Student: The target is proteasome assembly chaperone 3 from Agaricomycetes fungi, and the binder is a 68-residue minibinder. What is the site like?

Target: MLEDVATDVVVQQFADRILVLVTQLGKVGSLIQASIPPTSVLPSVPPPNPNEPEIRPLPPPPPAIQLTPLFGTAPSEHMQTMHSLYVSQIATIVWVTKAQGIAEGTPRRNVVVGIALKRKPEGLSDSGRPYEKAVFCGVMDMLREILES

Starting binder: SLEAELEAEVAAASDAQVLRAFSEIWRKAKEWARRRGRNPNRVNVEDGKSFYRVAVEELREVIAEEAQ

The predicted pose of the binder on its target:
């Protein structure tokens, strides 16, 4: 439950791809593949800000990430941007987390992300950014918990 | 190749059929978790199968169901 919206995060790790499904609508709305050149260096997770030690920093998405839309469309240009941000951050977390437990030389699997988000509640339209940030951060916390367990 | 098979099946299918196939993959993963007494809203499944093989098989099932 994120901001009072039921939210599912499913990770299914196949031999050749990692599938991540994030849905608030009980179905999959669009599919985007994230890839990165095998020569690209993965970021480190930044240390926590000493002033905010409970906040878990996110690894910054590498600029070399390539996003390939596969199916479906976002309902607006804003949501298209949000989907791209989700996919980039999700893929980065997956790659960084898997690198911690994988022997050197293991190929990095592309990540396919299925995403379906409810639009923000009507009463938050004037300053919807805190809502959208809270949902985004909540999804990333769920993903990290799933991958670390 | 399995990638070529997925591309061919996708070319023959509507976007709605493809998205339904991935919704079925999502639903089966949740059912897998429920059968094991795990949280169906936070699922991590390791599967040694090919992604493309699973996607193609699921898409074929969706197309066959709609043809009935």
């Amino acid at each position: 439950m994120l901001e009072d919206v039921a939210t599912d995060v499913v990770v299914q790790q196949f031999a050749d791809r990692i599938l991540v499904l994030v849905t608030q609508l009980g179905k999959v709305g669009s599919l985007i593949q994230a890839s990165i050149p095998p020569t690209s260096v993965l970021p480190s997770v930044p240390p926590p800000n000493p002033n905010e030690p409970e906040i878990r920093p996110l690894p910054p998405p590498p600029p070399a990430i390539q996003l390939t839309p596969l199916f479906g469309t976002a309902p607006s240009e804003h949501m298209q941007t949000m989907h791209s941000l989700y996919v980039s951050q999700i893929a980065t977390i997956v790659w960084v987390t898997k690198a911690q437990g994988i022997a050197e030389g293991t190929p990095r699997r592309n990540v396919v992300v299925g995403i379906a988000l409810k639009r923000k509640p009507e009463g938050l339209s004037d300053s919807g950014r805190p809502y959208e940030k809270a949902v985004f951060c909540g999804v990333m916390d769920m993903l990290r918990e799933i991958l670390e367990s | 190749s399995l990638e070529a098979e997925l591309e061919a099946e996708v070319a023959a299918a509507s976007d709605a059929q493809v998205l339904r196939a991935f919704s079925e993959i999502w639903r089966k993963a949740k059912e897998w978790a429920r059968r094991r007494g795990r949280n169906p809203n936070r699922v991590n499944v390791e599967d040694g199968k090919s992604f493309y093989r699973v996607a193609v098989e699921e898409l074929r099932e969706v197309i066959a169901e709609e043809a009935q």

Tutor: It is an exposed strand edge, which pairs with the binder's strand, beside a largely hydrophobic face covered by the binder's helices. Everything said here about structures and binding comes from computational prediction rather than measurement. Each step makes substitutions in the incumbent, the best binder so far.

Student: What do Asn44Lys in the strand and Gly48Phe in the following loop do?

Tutor: They are predicted to weaken binding greatly. Asn44 hydrogen-bonds to target Gln13 and Ile146, while Gly48 only grazes target Ala15. The variant has no reliable pose, so the cause is unclear.

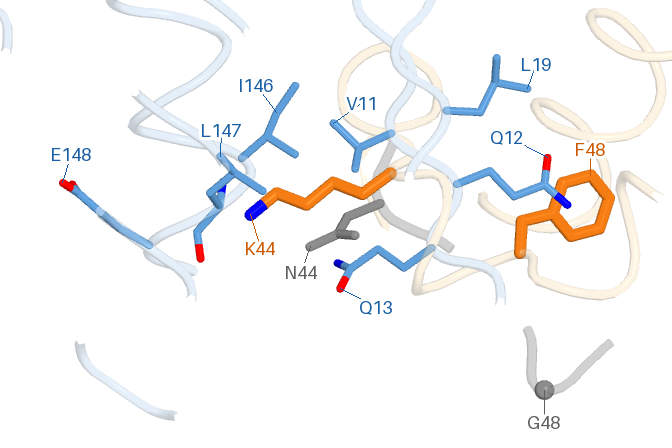
Asn44Lys and Gly48Phe overlaid on the earlier pose near target Gln13 and Ile146, with old side chains gray, new ones orange and target residues blue. Only one of the repeated predictions is pictured each time, with dashes for its possible hydrogen bonds; the discussion ignores those that don't recur across predictions.

Student: And Glu3Leu with Lys30Ala, in the first and second helices?

Tutor: The pair is predicted to destabilize the complex severely. Neither new side chain can keep the old salt bridges, to target Arg17 and Asp8 respectively, which may explain why no clear pose emerges.

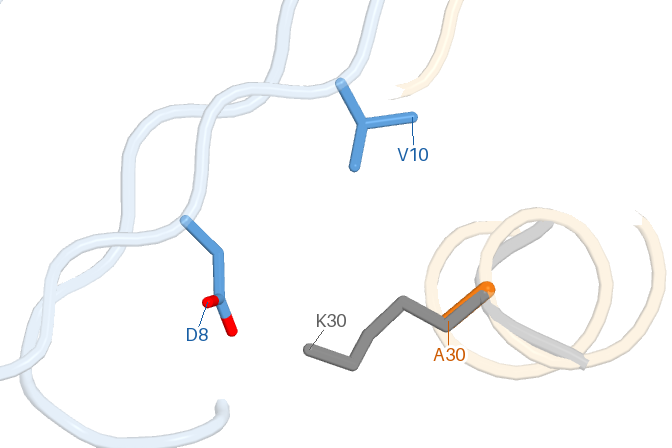
Lys30Ala near target Asp8 and Val10.

Student: What about Ala29Val and Phe51Arg, in the second and third helices?

Tutor: Binding is predicted to weaken sharply, with the placement uncertain. Ala29 hardly reaches the target, but Phe51 rests against target Phe14, Arg17, Leu19 and Val112, a mostly nonpolar patch that probably suits arginine poorly.

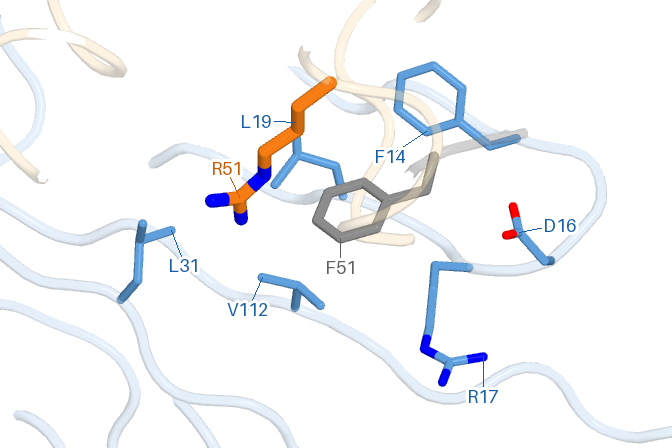
Phe51Arg overlaid on the earlier pose near target Phe14, Arg17 and Val112.

Student: Arg42Phe in the strand, with Ser50Phe in the loop?

Tutor: These are predicted to destabilize the complex greatly, leaving no dependable pose. Phenylalanine can reproduce neither Arg42's salt bridge to target Glu145 nor Ser50's hydrogen bond to target Asp16.

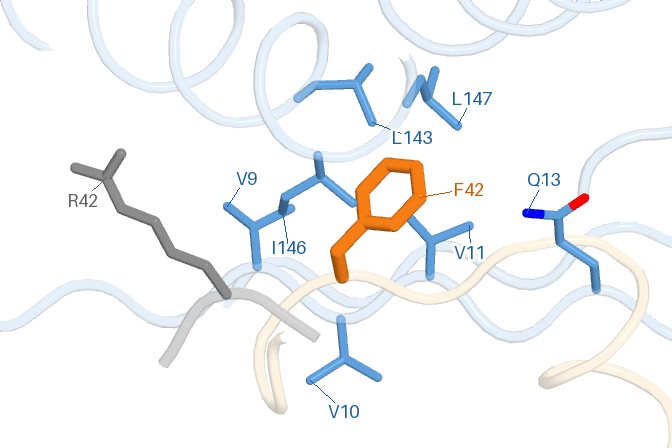
Arg42Phe overlaid on the earlier pose near target Val9 and Ile146.

Student: How do Trp26Thr in the second helix and Asn41Ile before the strand fare?

Tutor: Much weaker binding is predicted. Trp26 covers target Val10, Leu21 and Thr23, and Asn41 lies against target Asp8. Threonine may be too small for that patch, though no trustworthy pose confirms it.

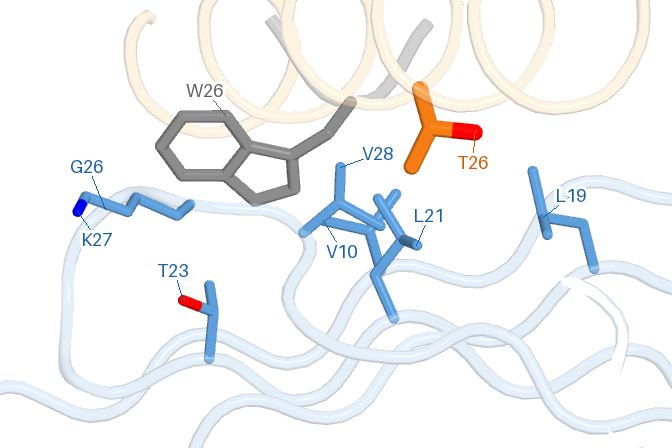
Trp26Thr near target Val10, Leu21 and Thr23.

Student: And Val10Trp in the first helix, with Ser50Trp?

Tutor: This step is predicted to weaken binding markedly. Binder Val10 touches target Phe71, and Ser50 bonds to target Asp16. The bulky rings may not fit, but their placement is unresolved.

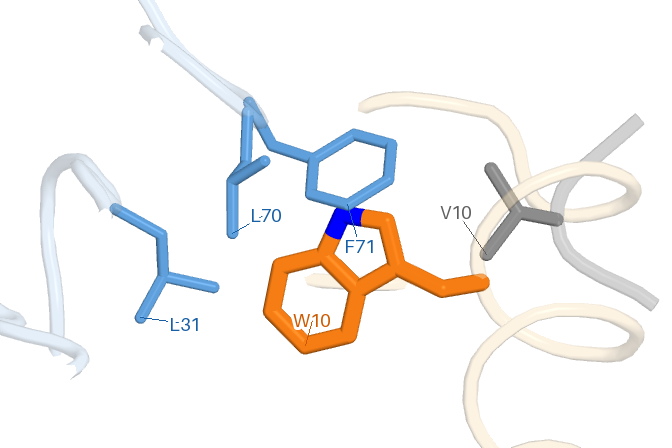
Val10Trp overlaid on the earlier pose near target Leu31, Leu70 and Phe71.

Student: What happens with Trp26Leu and Asn44Arg?

Tutor: They are predicted to strengthen binding greatly, and both enter the incumbent. Leu26 still covers target Val10, Leu21 and Thr23. Arg44 gives up the bond to target Gln13 but hydrogen-bonds to the target backbone at Leu147 as well as Ile146. Its reach to that helix end may outweigh repulsion from nearby target Lys98, although this step cannot apportion the credit.

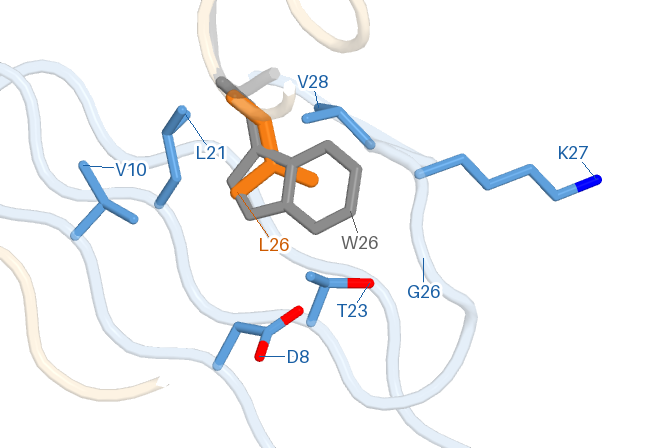
Trp26Leu near target Val10, Leu21, Thr23 and Lys27.

Student: Suppose Arg44Asn comes with Val54Leu in the third helix?

Tutor: That is predicted to destabilize the complex considerably. Asn44 regains target Gln13 but loses target Leu147, while either residue at binder position 54 touches target Phe14. Losing arginine is a plausible cause, but the larger leucine could contribute.

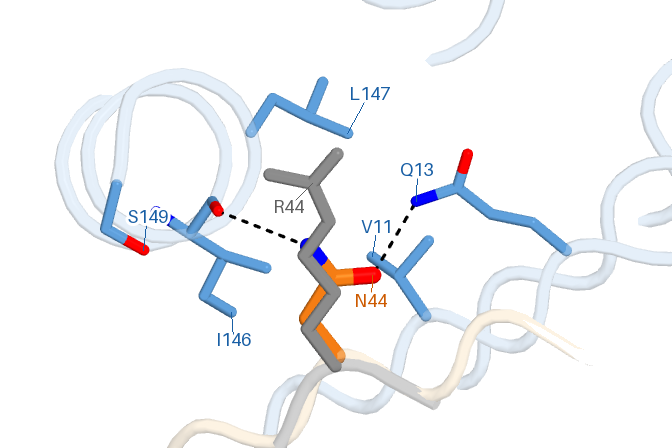
Arg44Asn near target Gln13, Ile146 and Leu147.

Student: And Phe51Asp alone?

Tutor: It is predicted to weaken binding substantially. Aspartate gains a salt bridge to target Arg17, but loses target Val112 and puts negative charge beside target Asp16. The ion pair apparently cannot replace the ring's hydrophobic packing.

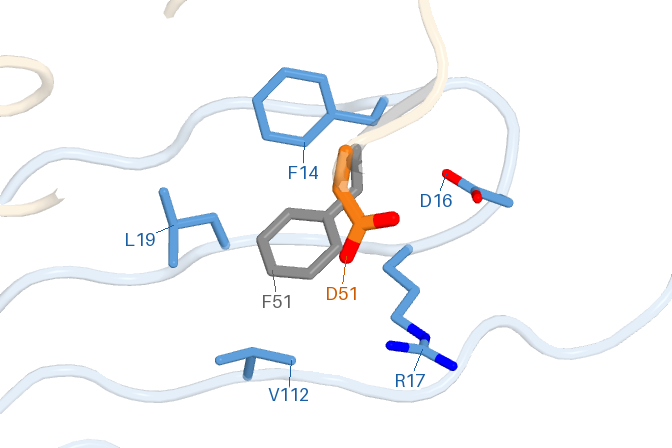
Phe51Asp near target Phe14, Asp16, Arg17 and Val112.

Student: What of Lys30Ser, with Asp47Glu in the strand?

Tutor: A far less stable complex is predicted, without a credible pose. Serine cannot keep Lys30's salt bridge to target Asp8, and the longer glutamate may disturb the contacts Asp47 makes with target Gln12, Gln13 and Phe14.

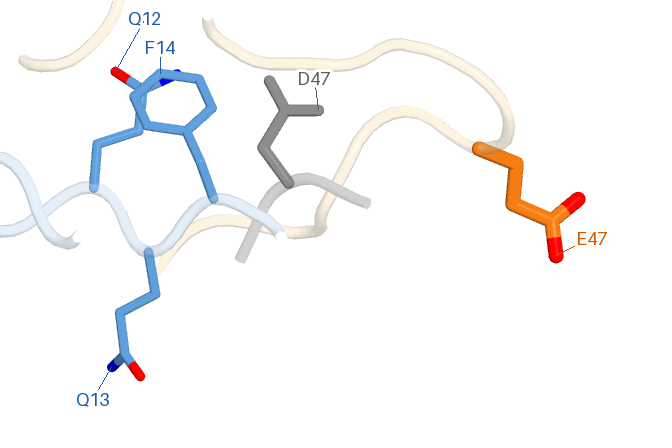
Asp47Glu overlaid on the earlier pose near target Gln12, Gln13 and Phe14.

Student: How about Leu19Ile in the second helix?

Tutor: It is predicted to stabilize the complex and is carried forward. The leucine touches target Gly29, Ser30, Leu31 and Phe71, of which isoleucine keeps only Phe71. Elsewhere, binder Leu26 gains target Val28, binder Phe51 gains target Leu19, and binder Tyr52 bonds to target Gln33, so the benefit may be indirect.

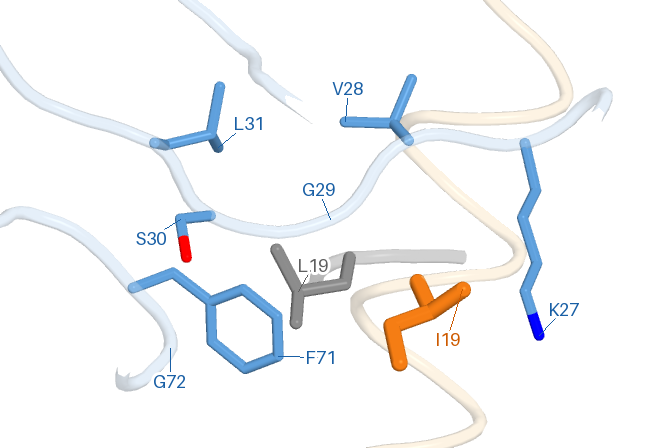
Leu19Ile near target Gly29, Ser30, Leu31 and Phe71.

Student: And Arg44Ser?

Tutor: Binding is predicted to weaken. In this incumbent, Arg44 hydrogen-bonds to the target backbone at Ile146, Leu147 and Ser149. Serine scarcely reaches the surface, suggesting that arginine's length and multiple hydrogen-bond donors matter.

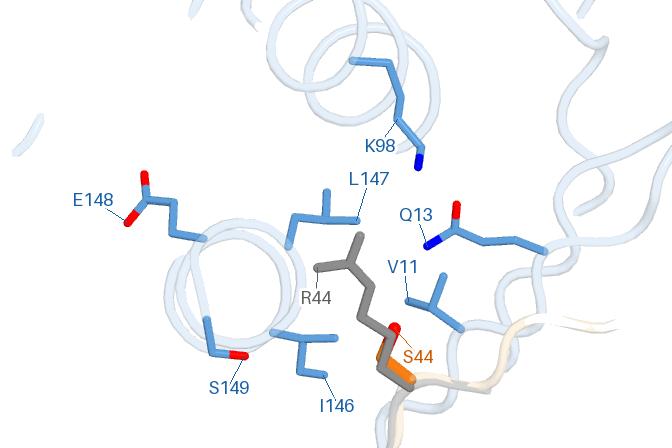
Arg44Ser near target Ile146, Leu147 and Ser149.

Student: What do Val18Leu and Val56Ala do, in the second and third helices?

Tutor: Together they are predicted to strengthen binding, and both join the incumbent. Leu18 lies against target Phe71 as valine does, and nearby binder Asp15 gains a hydrogen bond to the backbone of target Gly72. Binder position 56 has no lasting target contact either way. Leucine may fit better, but neither substitution is isolated.

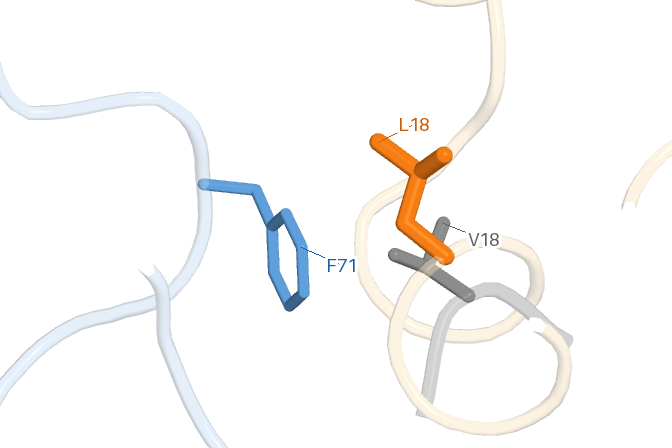
Val18Leu beside target Phe71.

Student: Leu26Pro with Arg44Glu?

Tutor: They are predicted to destabilize the complex severely. The binder shifts, and Pro26 retains only target Leu21; proline also tends to disrupt helices. Glu44 bonds to target Gln13 but cannot donate arginine's hydrogen bonds to the target backbone.

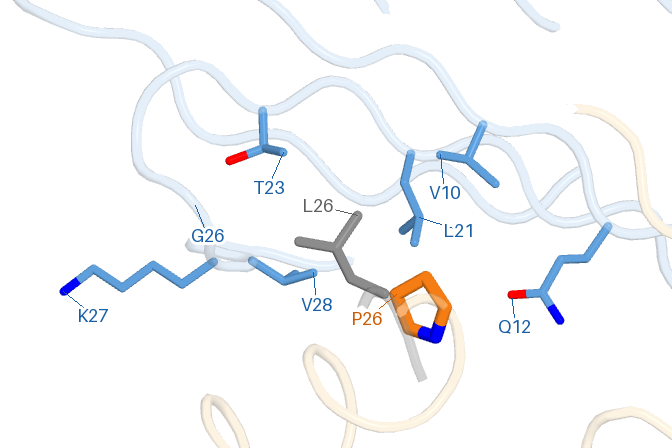
Leu26Pro near target Val10, Leu21 and Thr23.

Student: What about Ser23Asn in the second helix?

Tutor: Predicted binding is essentially unchanged, so the incumbent stays. Both residues touch target Lys27 and hydrogen-bond to the backbone of target Val28, though neighboring binder residues lose some packing.

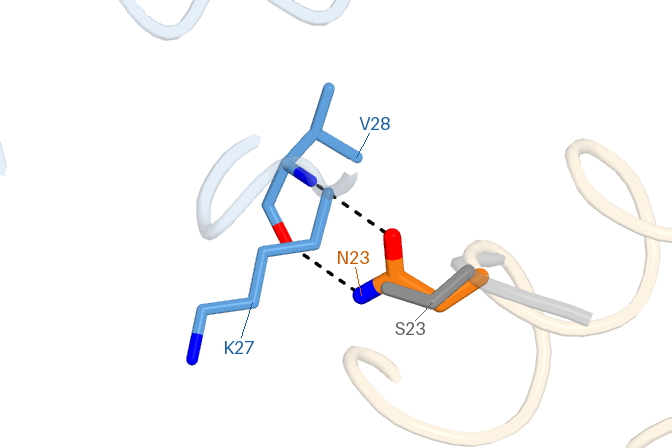
Ser23Asn near target Lys27 and Val28.

Student: And Asn41Ser with Asp47Thr?

Tutor: The complex is predicted to be about as stable, and neither is adopted. Ser41 keeps the hydrogen bonds to target Asp8 and Val9. Thr47 loses the bond to target Gln12 but preserves backbone pairing with target Gln13 and contact with target Phe14, which seems sufficient.

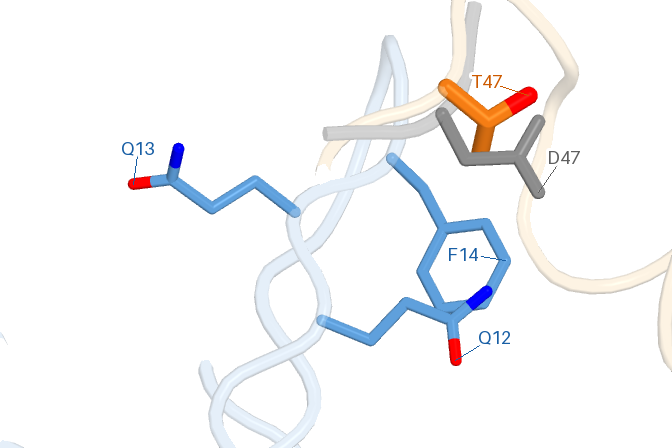
Asp47Thr near target Gln12, Gln13 and Phe14.

Student: How do Asn41Val and Arg44Thr fare?

Tutor: They are predicted to weaken binding greatly. Val41 keeps its backbone pairing but loses the hydrogen bond to target Asp8. Thr44 touches target Ile146 without arginine's bonds to the backbone. Either loss could matter.

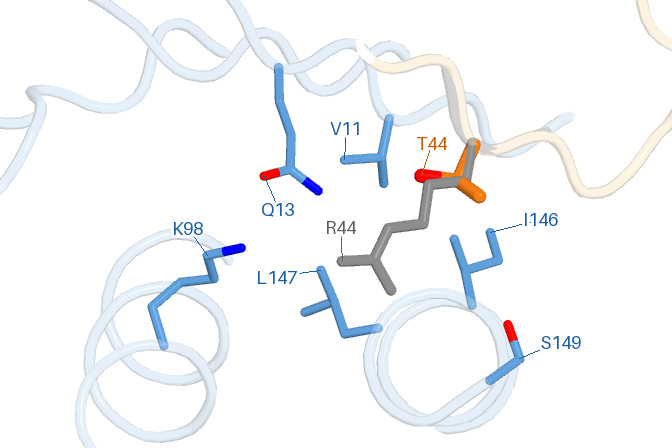
Arg44Thr near target Ile146, Leu147 and Ser149.

Student: Which design ranks highest overall?

Tutor: The incumbent carrying Val18Leu, Leu19Ile, Trp26Leu, Asn44Arg and Val56Ala. It is predicted to bind far more strongly than the start, with a confidently modelled interface.

Its sequence: SLEAELEAEVAAASDAQLIRAFSEILRKAKEWARRRGRNPNRVRVEDGKSFYRVAAEELREVIAEEAQ

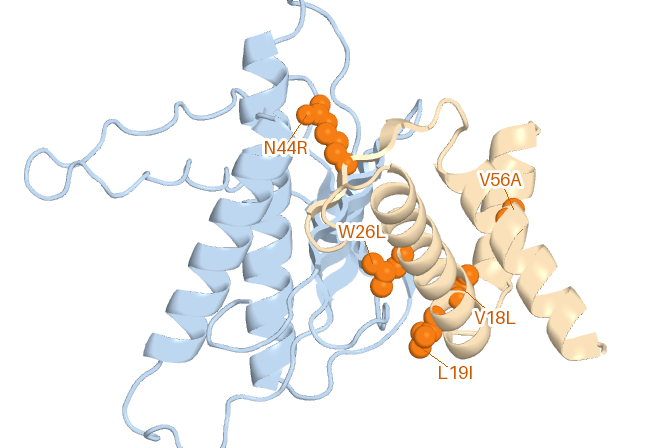
The final complex, with the target pale blue, the binder pale orange and side chains that differ from the start as orange spheres.

Student: So what does this target want from a binder?

Tutor: The predictions favor backbone pairing of binder positions 41, 43, 45 and 47 with target Val9, Val11 and Gln13. Along that stretch they prefer arginine at 44, reaching the target backbone around Ile146, and tolerate small polar alternatives at 41 and 47, as at helix position 23.

On the binder's helices they favor hydrophobic side chains: leucine at 18 and isoleucine at 19 against target Phe71, leucine at 26 over target Val10 and Leu21, and phenylalanine at 51 against target Phe14 and Val112.

They disfavor charge at binder position 51 and short side chains at 44. Less certainly, since the evidence comes from paired substitutions, they favor keeping the salt bridges of binder Lys30 and Arg42, and avoiding proline or threonine at 26 and bulky aromatics at 10, 48 and 50.